The target is a DUF403 domain-containing protein.

Target sequence: MLARNAESLYWIGRYVERADDTARILDVTVHQLLEDSSVDPDVASRTLLRVLGIDPPARRLDVWSLTDIVAFSRDSGGNSIVDSISAARENARGAREVTSTEIWECLNTTYNALAERERAAKRLGPMSSCPTWRDARRCSPAWRIRR

Starting minibinder sequence: MHFLFRLFSRDELAEFREFYRNSGNGEELKRFLRKVFEDNGRGPFLDHINIEALLELFLPFLAR

In silico complex, binder last:
């Protein structure tokens, strides 16, 4: 039982870290595409999807479609930001004995903020620099404990 | 303009550029990138990404 609880804390931390790292690379790539007109957005977008192991759609990609896929796709094979936060949240739900109320509420707040950000991104795009998905680290008390 | 500063420190970026200029060898560049991520506590991220594609994403900017 304690070993299963330690494993759940480990995976909560791993999925939160994955979401944060993915968000950092997405932010870097978005910044690049918006500031450097010499880079073909389709080429850069497809390269980032290959980095993350996400199958690209058949259509030509731009910074908006890249952001939508990396941040919000639920068919990403588990590699999108929302999929990583969902996996962390599922691990926390299954391990209520070791998941503090604070951790659980933080994961829920982050998950809900991603959903609201997804709606805004469909209207406004990634120009707001994606701060919501960067906040996923705040939900990692397990990371601080494991240090 | 220097998007890599959001992922790497200035010192790490300078080391990566020097390896790129001296190496020309993809394997050495991958080892260096792995070391940078591991030194920053991000080794597990490398386990689920395609590091060759990551180099391709960054190479146009390392050559500047």
């Amino acid at each position: 039982m304690l070993a299963r609880n330690a494993e759940s804390l480990y995976w909560i931390g791993r999925y939160v870290e994955r979401a944060d790292d993915t968000a950092r690379i997405l932010d870097v790539t978005v910044h690049q595409l918006l500031e450097d007109s010499s880079v073909d957005p389709d080429v850069a977008s497809r390269t980032l999807l290959r980095v993350l192991g996400i199958d690209p759609p058949a259509r030509r990609l731009d910074v908006w479609s890249l952001t939508d896929i990396v941040a919000f796709s639920r068919d990403s094979g588990g590699n999108s930001i929302v999929d990583s936060i969902s996996a962390a949240r599922e691990n926390a739900r299954g391990a209520r004995e070791v998941t503090s109320t604070e951790i659980w509420e933080c994961l829920n707040t982050t998950y809900n903020a991603l959903a609201e950000r997804e709606r805004a991104a469909k209207r406004l795009g990634p120009m707001s620099s994606c701060p919501t998905w960067r906040d996923a680290r705040r939900c990692s008390p397990a990371w601080r404990i494991r240090r | 303009m220097h998007f890599l500063f959001r992922l790497f420190s200035r010192d790490e970026l300078a080391e990566f550029r020097e390896f790129y200029r001296n190496s020309g060898n993809g394997e050495e560049l991958k080892r260096f990138l792995r070391k940078v991520f591991e030194d920053n506590g991000r080794g597990p991220f490398l386990d689920h990404i395609n590091i060759e594609a990551l180099l391709e994403l960054f190479l146009p900017f390392l050559a500047r």

All structures and changes in binding described here are computational predictions, not measurements.

In trial 1, the binder mutation H48F leaves predicted binding essentially unchanged. Histidine and phenylalanine both rest against target R18 from helix 4, suggesting that either flat ring can cover the arginine side chain. The starting design remains the parent sequence, which is replaced only after a predicted gain.

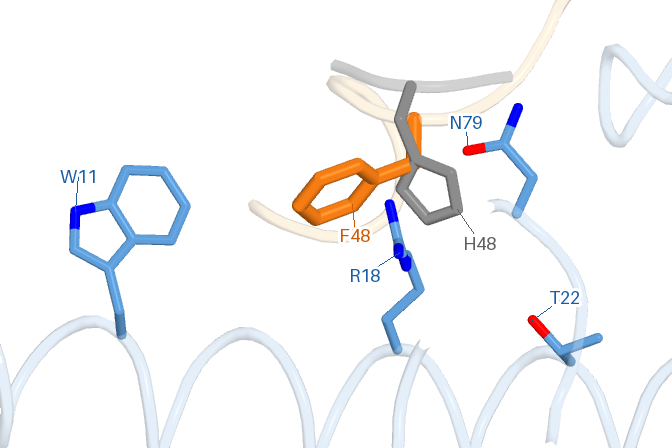
H48F beside target W11, R18, T22 and N79, with the old side chain gray, the new one orange and target residues blue. Throughout, dashed lines are the polar contacts of just the one model drawn; only those that persist from model to model count as bonds in the text.

Trial 2, F45Q/N50L, gives a large predicted loss. In the parent, F45 of helix 4 lies against target D21, T22 and I25, while loop residue N50 contacts target V51 and shares a backbone hydrogen bond with it. The variant cannot be placed reliably on the target. Replacing a broad aromatic ring with a polar amide is a plausible cause, but N50L may also contribute.

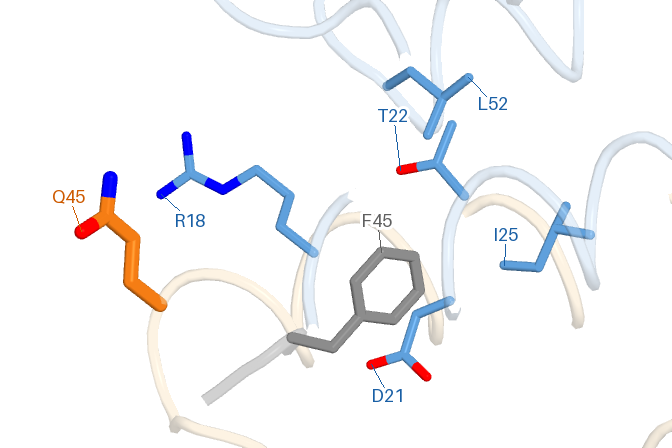
F45Q, overlaid on the parent's pose, with target R18, D21, T22, I25 and L52.

A predicted loss follows L57F/R64N in trial 3. Binder L57, in helix 5, originally meets target T47, and the terminal R64 forms a salt bridge with target D36 and a hydrogen bond with target S38. Asparagine cannot preserve the charge pair, and phenylalanine adds bulk, but the variant's placement is too uncertain to show which matters.

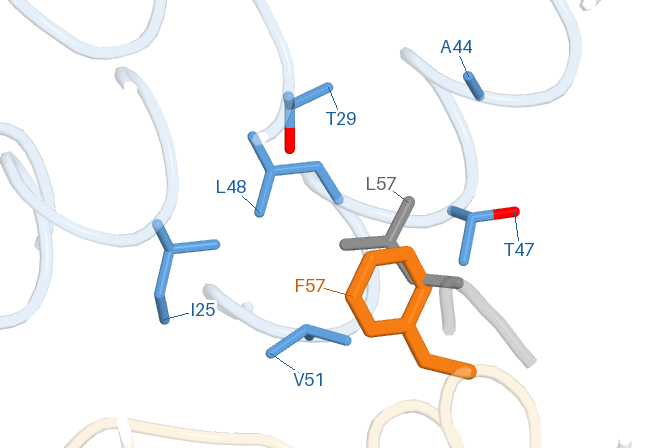
L57F among target I25, T29, A44, T47, L48 and V51.

Trial 4 introduces M1P and yields a predicted gain. Neither methionine nor proline holds a steady target contact from the binder's N-terminus, so the contacts do not explain the result. M1P enters the parent sequence.

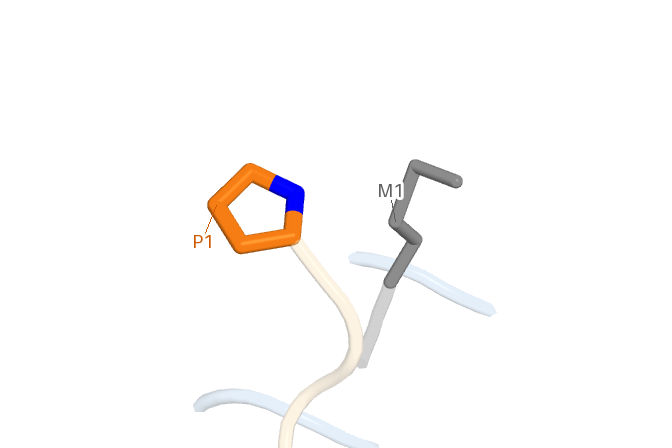
M1P, with the earlier binder overlaid on the variant's pose and no target residue close enough to draw.

In trial 5, A53N/L57I brings a large predicted loss. Both positions lie in helix 5, where A53 sits against target R50 and V51, and L57 against target T47. No dependable binding arrangement emerges for the variant. Asparagine may be too large or polar for the alanine site, and β-branched isoleucine may suit the helix less well, but their effects are not separated.

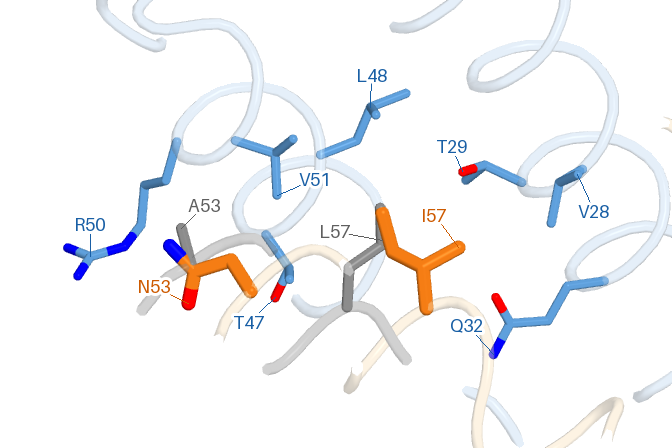
A53N/L57I with target V28, T29, Q32, T47, L48, R50 and V51.

R42Q, in trial 6, is predicted to be neutral. From helix 4, R42 forms salt bridges with target D20 and D21 but also approaches the positive target R24. Glutamine keeps contact with D21 and hydrogen bonds to it, while binder L54 picks up target I25. These contacts and relief from repulsion may offset the lost salt bridges. The parent sequence keeps R42.

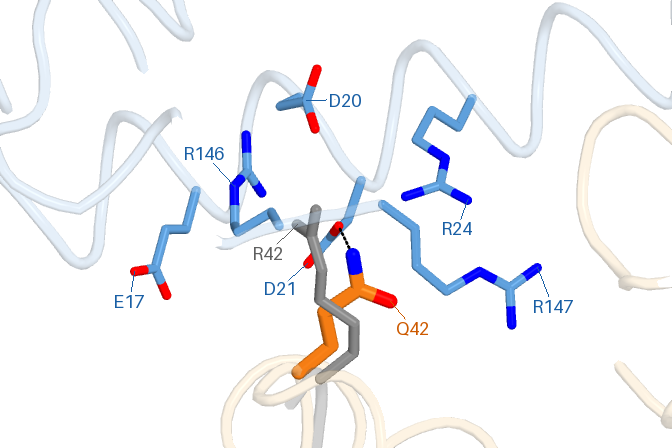
R42Q with target E17, D20, D21, R24, R146 and R147.

Trial 7 combines L7A/N50E, for a large predicted loss. Shortening L7 in helix 1 removes its contact with target I25. Binder E50 retains the backbone hydrogen bond to target V51 but now leans on target R50. The binder shifts, separating its F3 from target Q32 and ending the packing of its R6 against target H31. This suggests that L7 helps seat helix 1, although N50E may share responsibility.

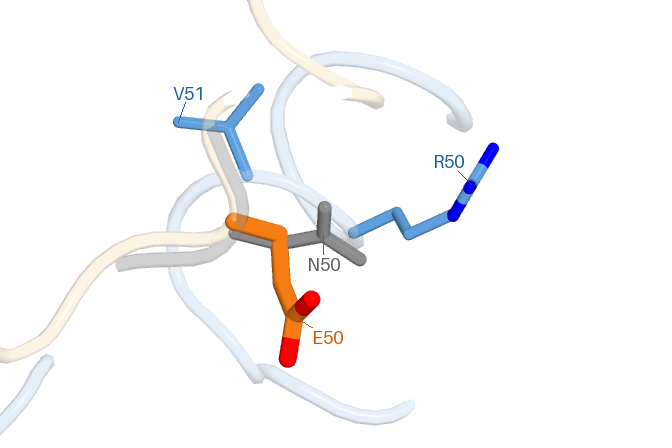
N50E beside target R50 and V51.

With P1L, trial 8 shows a predicted loss. Neither residue engages the target steadily. Elsewhere, binder R42 gains a salt bridge with target E17 but nears target R144, and binder R6 nears target R134. These like-charge approaches may be unfavorable, though their link to position 1 is unclear.

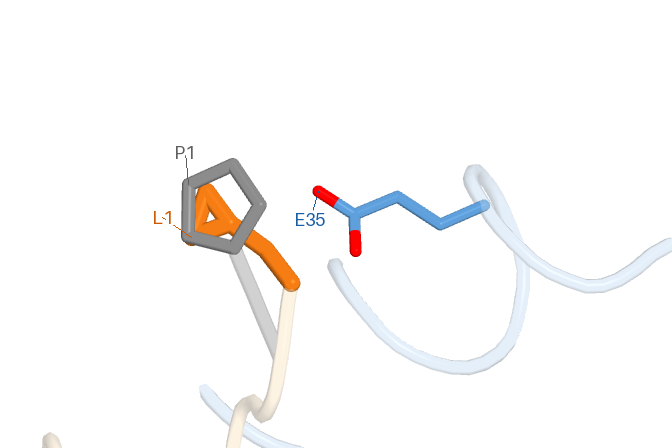
P1L with target E35.

Trial 9, I49L/L54M, produces a large predicted loss. Loop position 49 and helix 5 position 54 both touch target V51 before and after mutation, and L49 also reaches target L52. The contacts therefore offer no clear explanation. Since both replacements are hydrophobic, this patch may be sensitive to side-chain shape.

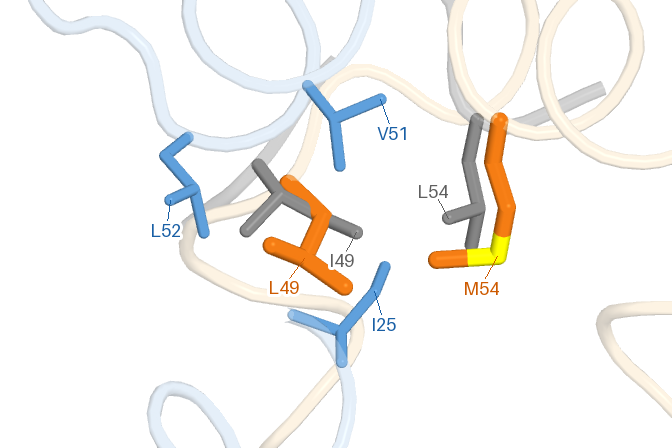
I49L/L54M with target I25, V51 and L52.

P44E makes no appreciable predicted difference in trial 10 and is not carried forward. Proline in helix 4 rests against target R14; glutamate keeps that contact and adds a salt bridge, while binder R6 gains a backbone hydrogen bond with target R24. The cost of stripping water from the charged groups may cancel the benefit of pairing them.

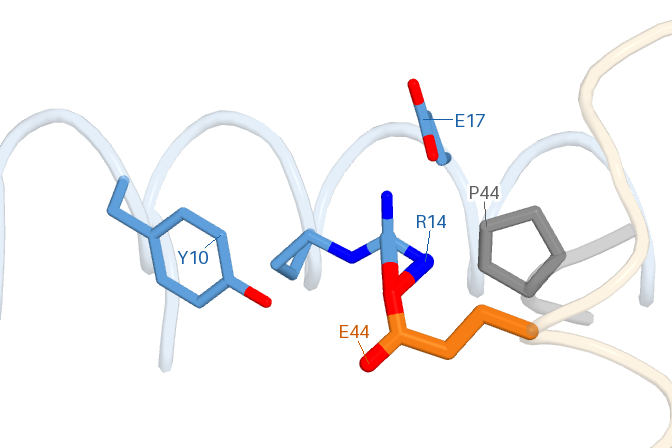
P44E with target Y10, R14 and E17.

In trial 11, F3R/F45S results in a large predicted loss. The parent's F3, in helix 1, covers target V28 and Q32, and its F45 spans target R18, D21, T22 and I25. The variant has no reliably modelled position. As in trial 2, a polar replacement of F45 accompanies the loss, which points to the ring's importance without isolating it.

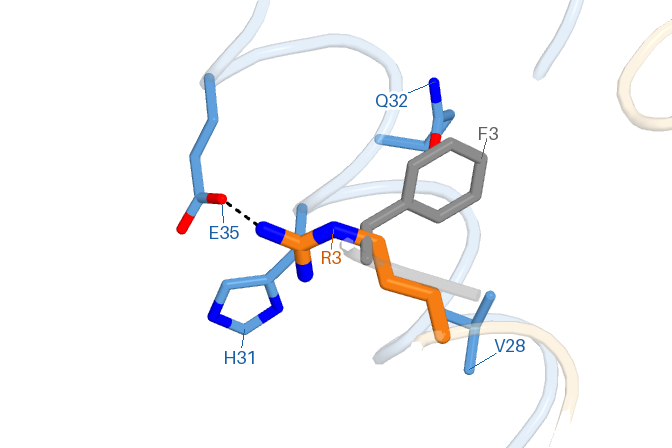
F3R with target V28, H31, Q32 and E35.

Trial 12 tests A53P/L57G and returns a large predicted loss. The parent's A53 contacts target R50 and V51, and its L57 contacts target T47, but the variant's interface is uncertain. Proline removes a backbone hydrogen-bond donor, and glycine adds flexibility while deleting the leucine side chain, so either could undermine helix 5.

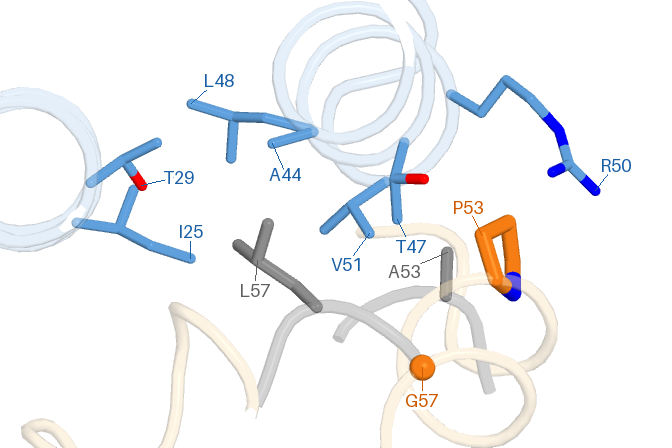
A53P/L57G with target I25, T29, A44, T47, L48, R50 and V51.

For L57F/R64E in trial 13, the predicted loss is large. Binder F57 keeps the contact with target T47 and adds target T29, whereas E64 loses the salt bridge to target D36 and has no steady partner. The drop exceeds that of L57F/R64N, consistent with repulsion between glutamate and D36, although the two parent sequences differ at position 1.

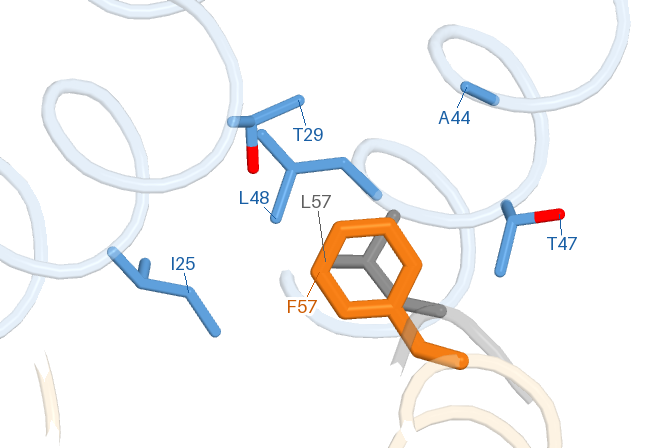
L57F with target I25, T29, A44, T47 and L48.

Trial 14, F3V/F61L, gives a predicted gain. Binder V3 stays on target V28 and exchanges target Q32 for H31. In helix 5, L61 keeps target Q32 but gives up target V39, and binder L54 gains target I25. Smaller aliphatic side chains may let the helices settle more snugly, though neither mutation can be credited alone. Both join the parent sequence.

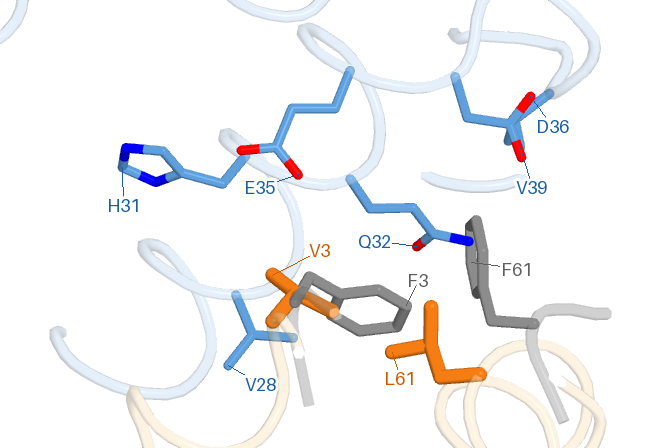
F3V/F61L with target V28, H31, Q32, E35, D36 and V39.

In trial 15, N40H/R42H leads to a predicted gain. Position 40, in helix 3, loses its packing and hydrogen bond with target R147. Binder H42 replaces the salt bridge to target D21 with a hydrogen bond, touches target E17 and removes the like-charge approach to target R24. Binder F45 also gains packing and a backbone hydrogen bond with E17. Because R42Q was neutral, charge removal alone seems insufficient; the histidine ring's fit or N40H may supply the benefit. The parent sequence takes both mutations.

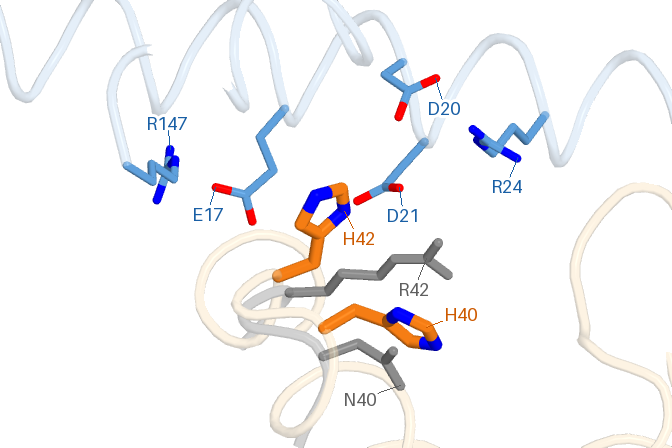
N40H/R42H with target E17, D20, D21, R24 and R147.

L7D causes a large predicted loss in trial 16. In this parent, L7 lies along target R24, which aspartate only grazes despite its complementary charge. The binder shifts: its F45 gains target T22, but its R6 loses packing against target D27 and V28 and the hydrogen bond to target H31. Together with trial 7, this suggests that helix 1 needs hydrophobic bulk at position 7.

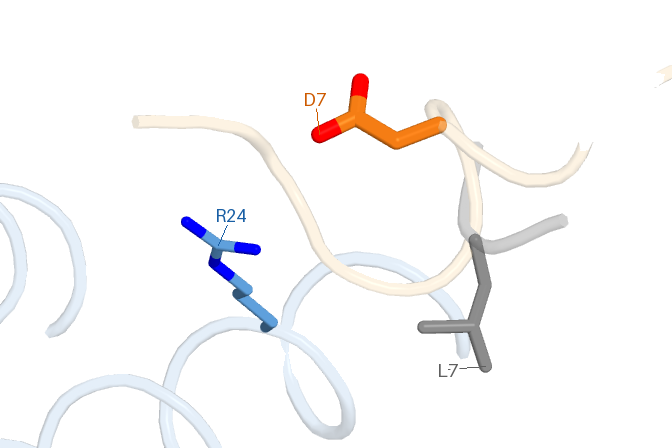
L7D beside target R24, with the earlier binder overlaid on the variant's pose.

Trial 17, P60L, registers a predicted loss. Proline in helix 5 has no steady target partner, whereas leucine reaches target V43 and A44's helical neighbor T47. However, binder R6 loses its packing against target D27, and binder F45 loses its packing and backbone hydrogen bond with target E17. The new local contacts may come at the expense of fit elsewhere.

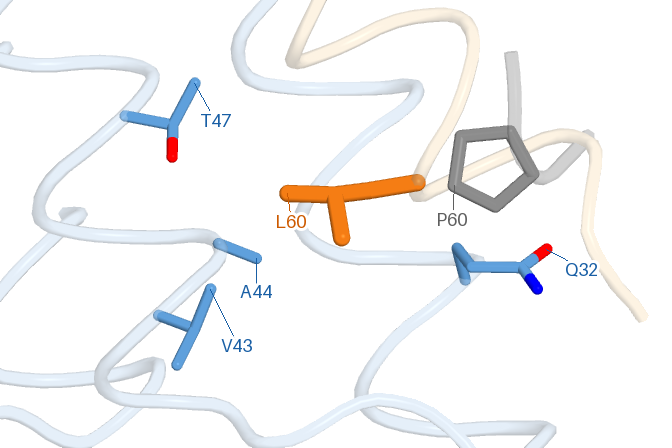
P60L with target Q32, V43, A44 and T47.

The best design is the parent sequence established in trial 15. It carries M1P/F3V/N40H/R42H/F61L and shows a large predicted gain over the start, with a confidently modelled interface.

Final sequence: PHVLFRLFSRDELAEFREFYRNSGNGEELKRFLRKVFEDHGHGPFLDHINIEALLELFLPLLAR

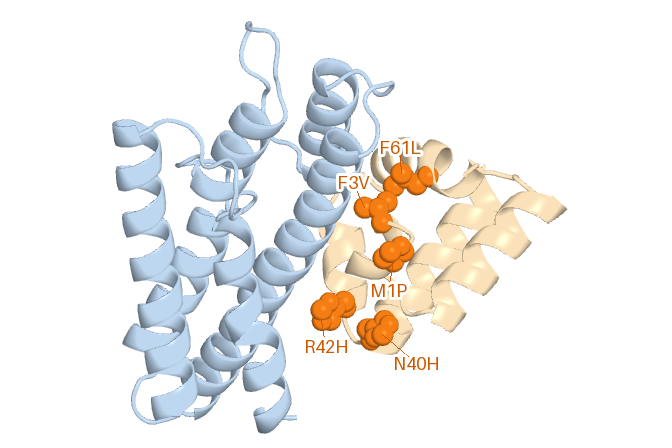
The final complex, with the target pale blue, the binder pale orange and side chains that differ from the start as orange spheres.

Overall, the predictions favor a binder that covers this target's helices with well-fitted nonpolar side chains. In helix 1, these are a compact V3 against target V28 and H31, and L7 along target R24. In helix 4, an aromatic F45 spans target E17, R18, D21 and I25. Binder I49, A53 and L54 gather around target V51, while L57 meets target T47 and L48, and L61 meets target Q32. Most of these preferences rest on paired mutations and are individually tentative.

Polar contacts complete the favored interface. Binder R6, E56 and R64 pair with target D27, R50 and D36, respectively, and the backbone of binder N50 bonds to target V51. Histidine at binder position 42, introduced alongside H40, appears to suit target E17 and D21. Proline is favored at position 1 for reasons the contacts do not reveal, while position 44 tolerates glutamate and position 48 phenylalanine.

The predictions argue against small or polar replacements at binder positions 7 and 45, helix breakers at 53 and 57, reshaping the cluster around target V51, and an acidic residue near target D36. An added contact or salt bridge does not by itself secure a predicted gain.